Mutational analysis of a minibinder designed against a Burkholderiaceae surface antigen domain protein

The target was a surface antigen domain-containing protein from Burkholderiaceae. Its binding site combined helices, loops and strands into a largely hydrophobic surface with polar and basic residues alongside.

Target sequence: MTRHPLLRTTLLCAALLAPAAPAFAYLDTFIHGTVIGNMSQKESASLAQSVGKVLNDGTDGTMAPWTSPAQGKRKPIEGQLTPLRSKTDKGQSCRQLKMQLRRADQEDNWTGWFCKQSDGRWRSRKVADD

Starting minibinder, 79 residues: DDEYKLLGSIVIELNLKSGRKRYRVFVYEKDDKFIIEVEYKGELIYEIEFDEDEIEDYKDEESLKNLILQILLYLIMND

Predicted structure:
């Protein structure tokens, strides 16, 4: 039996979510509780650009501040983006990034790796020490 | 093929540079591993696998939150 999608919709619908409720509650609750999960289009675009710039140009150990674009009375997001380490993994240039985002009472703290792809884009993935 | 057990799925909607996008996230178990797959319009676009040792780490709320943020960051950066 494969892991492909024929099972996903049927299982979710048929269960009335009883067997899947704990996993569903964890994932859904966390997404709605994150700063990133509640971003506007302008905010997510600005963050992606800033992360890309830090990964391309930032110095390991140097924190780069980020503030979301102004959008009327929408509270701004304050961020801190710090590349921590750099290494080659599976032939790709990889950098470990510490990201801290805060808006009002919500806070996102993430540390993980981005690896530069052949098309020049940075993608988060697992790297051996992480 | 070894058997994968579907543990659950959710829908994520995000406001990305290209517009509002809707994703499906699936959690599978196979042997002593957990696999998270993200689909967009029926295509697999992202996958994370973690071993038995890593499973114990995800009983901690902060580690699970870090996993969620990794998925969200991937979606933002690969838009």

In the starting design, the binder's second helix laid nonpolar side chains against target L27, F30, I31, I36, A48, W110 and F114. Its first strand also met target L27 and I31, while its fourth strand hydrogen-bonded to target S124 and K126. All structures and effects on binding were computed, not measured. Each variant was compared with its parent, the best design up to that point, and all mutations were in the binder.

L64M+I76L was predicted to bind better and became the parent. Both positions lay in the second helix. L64 had touched target Y26 and F30, whereas the longer, flexible methionine reached target A23 and L27 as well as F30. At position 76, leucine kept the contacts with target S44 and A48 and exchanged I36 for L47. Both side chains may have fitted their nonpolar surroundings better, and leucine generally suits a helix better than isoleucine, but the gain could not be assigned to either mutation.

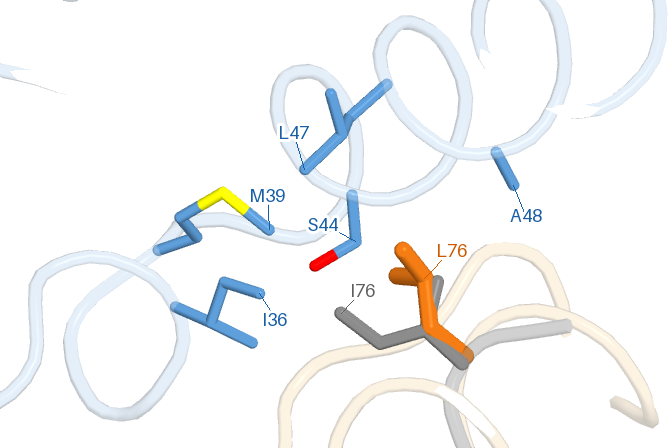
I76L is shown with the old side chain in gray, the new one in orange and target I36, M39, S44, L47 and A48 in blue. Throughout, dashed lines are the polar contacts of just the one model drawn; the text counts only contacts that most of the models share.

L72F left predicted affinity about the same and was not kept. This second-helix leucine rested against target T34 and I36, and phenylalanine extended to I31 and G37 as well. Binder I68 lost its contact with target I31, so the ring may partly have taken over surface that was already covered.

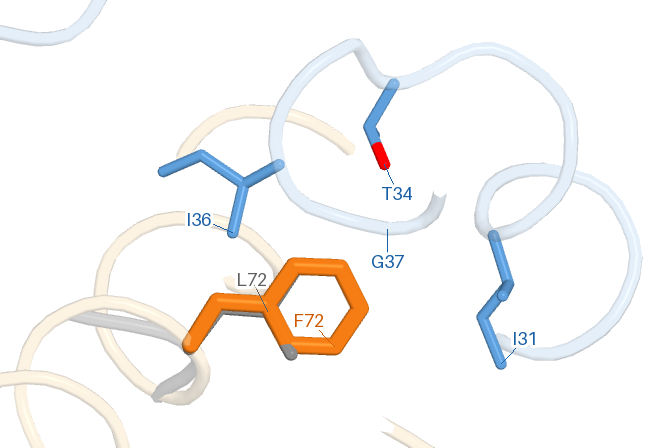
L72F is shown with target I31, T34, I36 and G37.

K17A+V27I was predicted to bind much like the parent, which was retained. At loop position 17, alanine preserved both the contact with target A45 and the hydrogen bond to target Q41, which came from the binder's backbone and needed no lysine. In the second strand, isoleucine met target F24 just as valine had.

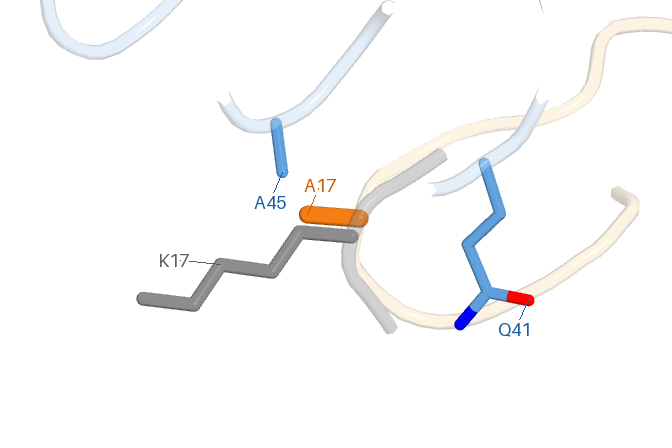
K17A is shown beside target Q41 and A45.

E3K had no appreciable effect on predicted binding and was set aside. Neither glutamate nor lysine made a stable target contact from this N-terminal loop, which probably explained why reversing the charge mattered so little.

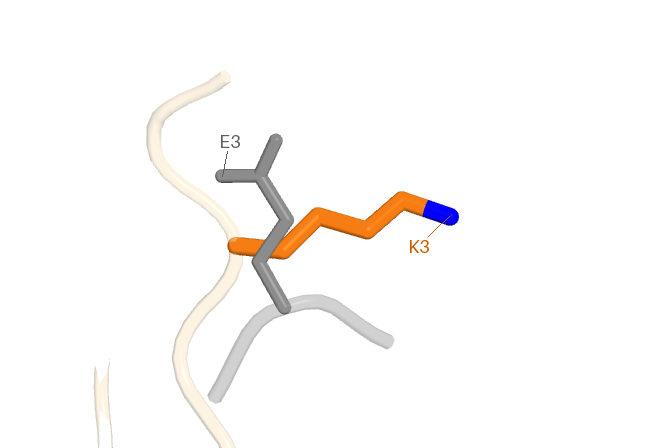
E3K is shown with no target residue near enough to be drawn.

F50Y+L73M was expected to leave affinity essentially unchanged and was not adopted. Either ring at fourth-strand position 50 only grazed target K126. In the second helix, M73 kept the leucine's contacts with target M99, W110 and F114 but lost I36. Binder Q70 gained a hydrogen bond to target W110, while binder Y46 and Q70 lost theirs to target S124, so gains and losses may have offset each other.

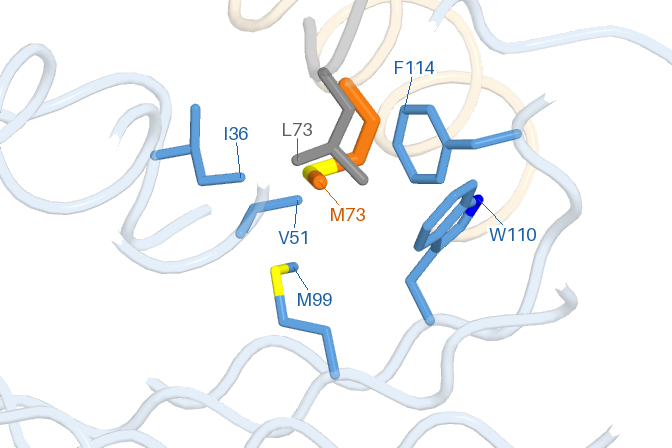
L73M is shown among target I36, V51, M99, W110 and F114.

With N66Q, predicted affinity held steady and the parent stayed in place. The backbone at this second-helix position already hydrogen-bonded to target W110. The longer glutamine added contact with that tryptophan and a hydrogen bond to the backbone of target N109. Such a bond may barely repay the cost of removing water from a flexible polar side chain and fixing it in place.

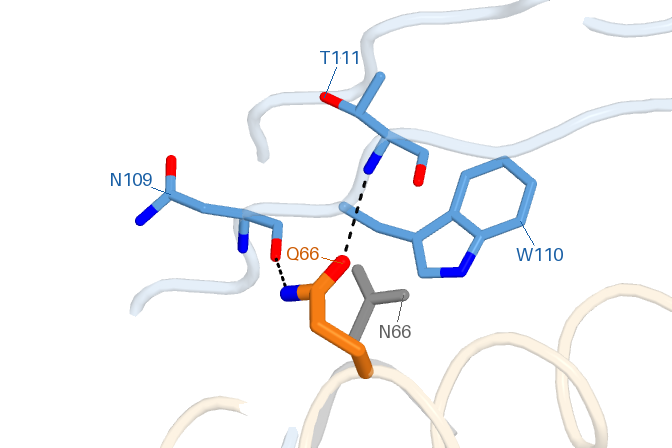
N66Q is shown with target N109, W110 and T111.

L7F was predicted neither to boost nor to diminish binding and was dropped. The first-strand leucine had no persistent target contact, whereas phenylalanine reached target L17 and A21. The contacts did not explain why this added nonpolar packing brought no benefit.

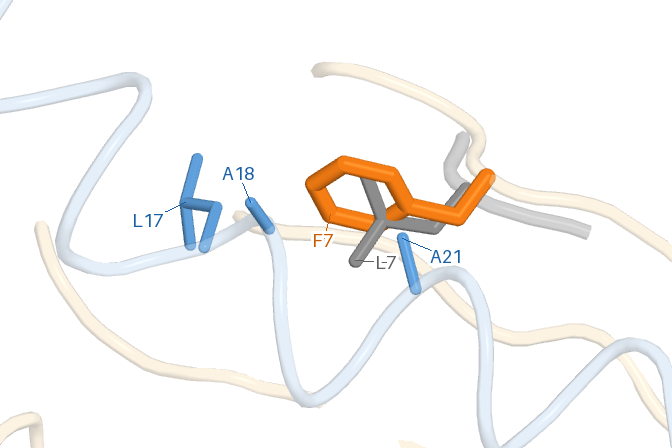
L7F is shown near target L17, A18 and A21.

I48R+M64L was expected to be a weaker binder and was rejected. Restoring leucine at position 64 kept the contact with target F30 but gave up A23 and L27. In the fourth strand, R48 only brushed target K126, as isoleucine had, but brought a like charge near it. The binder also shifted, losing the hydrogen bonds from its Y46 and E49 to target S124 and K126. The result was consistent with a preference for methionine at position 64, although the arginine could also have been responsible.

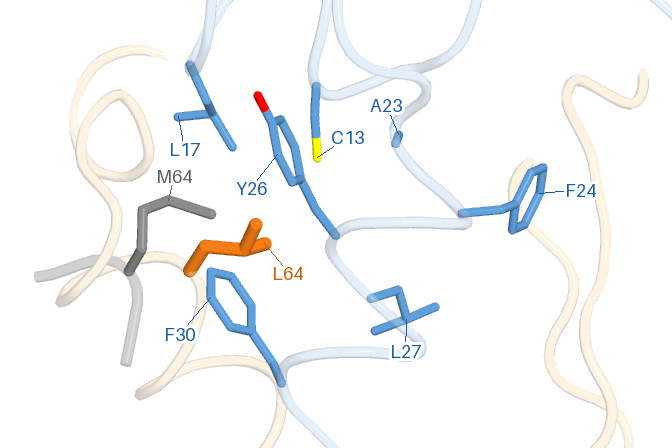
M64L is shown with target residues including A23, F24, Y26, L27 and F30.

E61N+L76G was predicted to diminish binding greatly and was discarded. In the second helix, N61 touched target F30 as glutamate had. Glycine, however, lost the leucine's packing against target S44, L47 and A48, keeping only a marginal contact with A48. Nearby binder L72 and L73 also lost touch with target T34 and I36, respectively. Because glycine leaves a cavity and tends to destabilize helices, L76G was the likelier cause, though it was not tested alone.

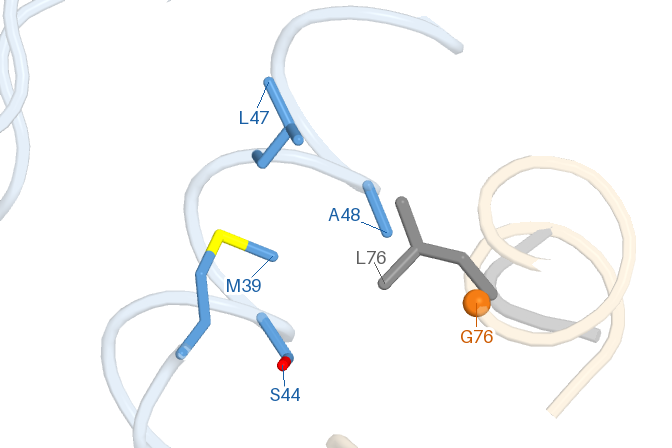
L76G is shown with target M39, S44, L47 and A48.

E13V+N66Q was predicted to bind about as well as the parent and was not carried forward. First-strand E13 had no lasting target contact, and valine only skimmed target G37. Q66 again added its interactions with target N109 and W110, with no evident gain for the pair.

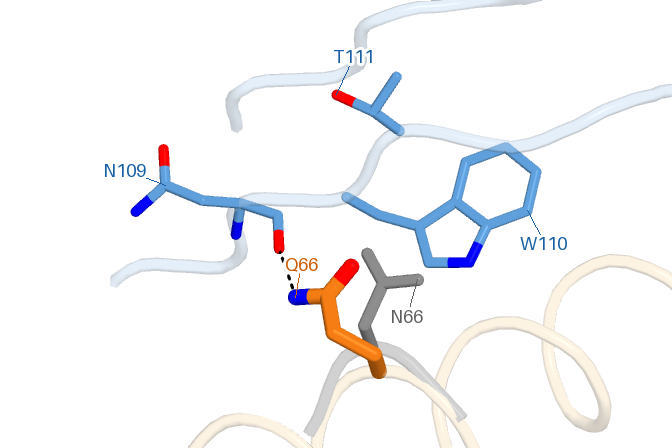
N66Q, from E13V+N66Q, is shown with target N109, W110 and T111.

I55F+N66Q made little difference to predicted affinity, so the parent was retained. Position 55, in the first helix, made no stable target contact as either isoleucine or phenylalanine. Q66 repeated its contacts with target N109 and W110, reinforcing the inference that they offered little over the asparagine.

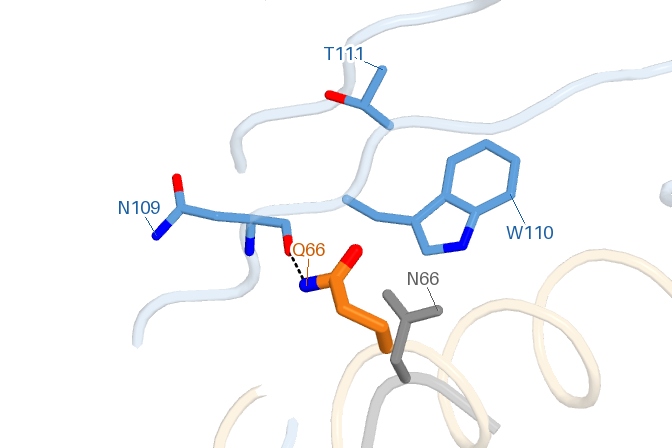
N66Q, from I55F+N66Q, is shown with target N109, W110 and T111.

I10F was expected to enhance affinity and became the new parent, with L64M and I76L retained. The first-strand isoleucine had contacted target L27 and D28, and phenylalanine kept both while adding A25. Around it, binder V27 gained contact with target A25, and binder Y58 and L67 with target F24, although binder L72 lost target T34. As the only mutation, I10F accounted for the improvement. The larger ring probably filled space beside this target helix and helped neighboring side chains close around it.

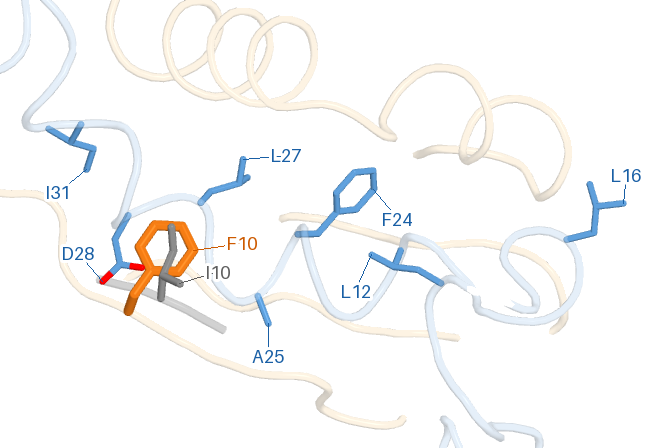
I10F is shown with target residues including F24, A25, L27, D28 and I31.

K17A+E61P left predicted binding level with that of the new parent and was not kept. Alanine touched target A45 as lysine had, and its backbone formed a hydrogen bond to target Q41 that this parent lacked. Proline reduced the contact with target F30 to a glancing one. It may have been tolerated because position 61 lay near the start of the second helix, where proline is least disruptive.

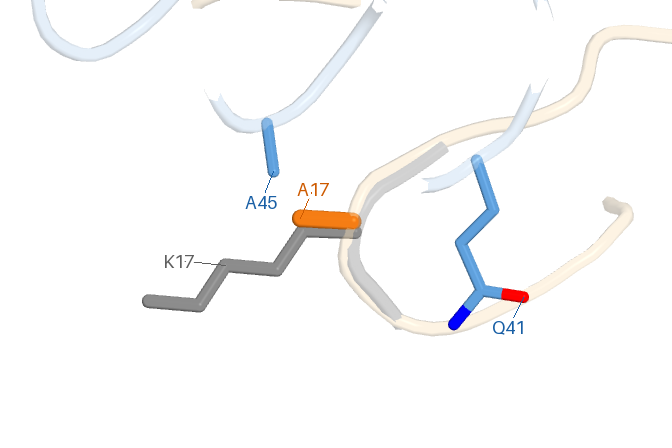
K17A, from K17A+E61P, is shown beside target Q41 and A45.

N78T produced no clear change in predicted affinity and was not adopted. In the C-terminal loop, the asparagine's hydrogen bond to the backbone of target W122 gave way to one between the threonine's backbone and target R121. The two polar contacts were perhaps of similar value.

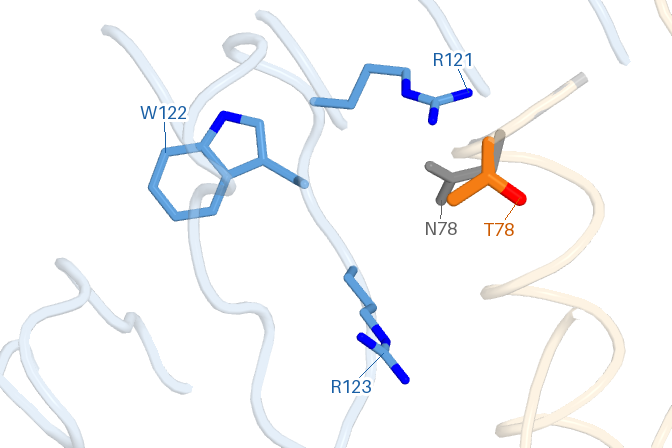
N78T is shown with target R121, W122 and R123.

I68V was expected to be a comparable binder and did not replace the parent. Valine, though smaller, still reached target L27 and I31 from the second helix, which suggested that the isoleucine's extra carbon contributed little.

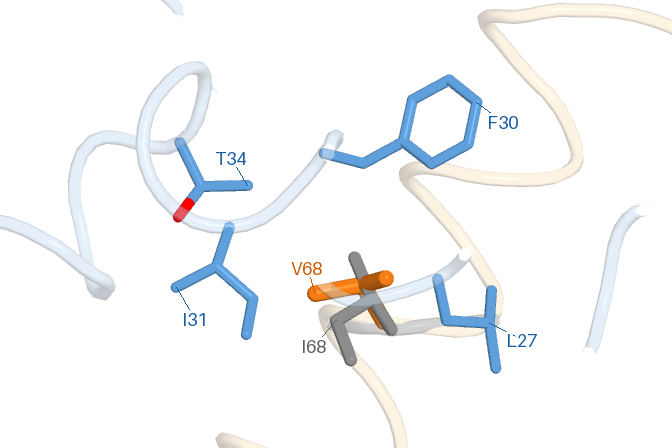
I68V is shown with target L27, F30, I31 and T34.

E3K+E61P was predicted to bind no better or worse than the parent and was set aside. Loop position 3 still had no steady partner on the target, and P61 again made only faint contact with target F30, implying that the glutamate's fuller contact was dispensable.

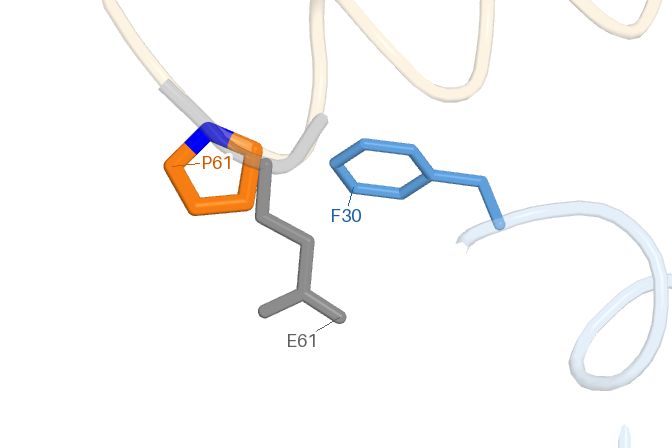
E61P is shown next to target F30.

The best design overall was I10F+L64M+I76L. It was predicted to bind better than the starting design, and its interface was modelled with confidence.

Final sequence: DDEYKLLGSFVIELNLKSGRKRYRVFVYEKDDKFIIEVEYKGELIYEIEFDEDEIEDYKDEESMKNLILQILLYLLMND

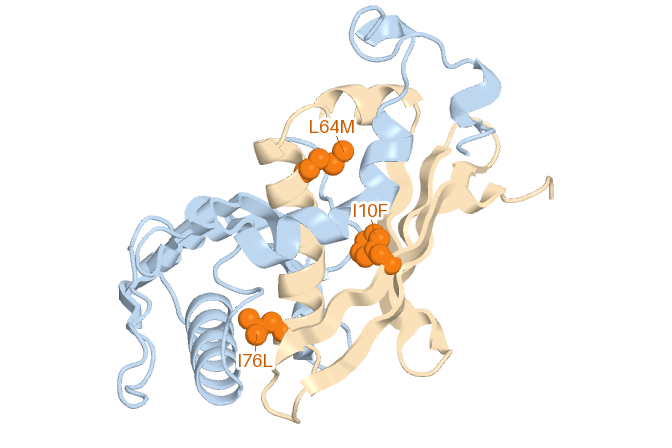
The final complex is shown with the target in pale blue, the binder in pale orange and the side chains changed by I10F, L64M and I76L as orange spheres.

Taken together, the predictions favored well-fitted hydrophobic side chains along the binder's second helix and first strand. Against the target stretch from A23 to I31, they preferred phenylalanine to isoleucine at binder position 10 and, less certainly, methionine to leucine at 64, with binder V27, Y58, L67 and I68 completing the patch. Leucine at binder position 76 suited target S44, L47 and A48. Nonpolar binder residues L69, L72, L73 and M77 covered the surface around target I36, W110 and F114. Hydrogen bonds from binder N15, Y46, E49 and Q70 and a salt bridge from binder E54 to target K126 accompanied this core, although those positions were never mutated.

The predictions argued against glycine at binder position 76 and against combining arginine at 48 with leucine at 64, with both cautions resting on double mutants. They were largely indifferent to the changes tried away from the interface, to extra polar contacts at 66, and to aromatic rings at 7 or 72. Added bulk was favored at position 10, where it came with broader packing around target F24 and A25.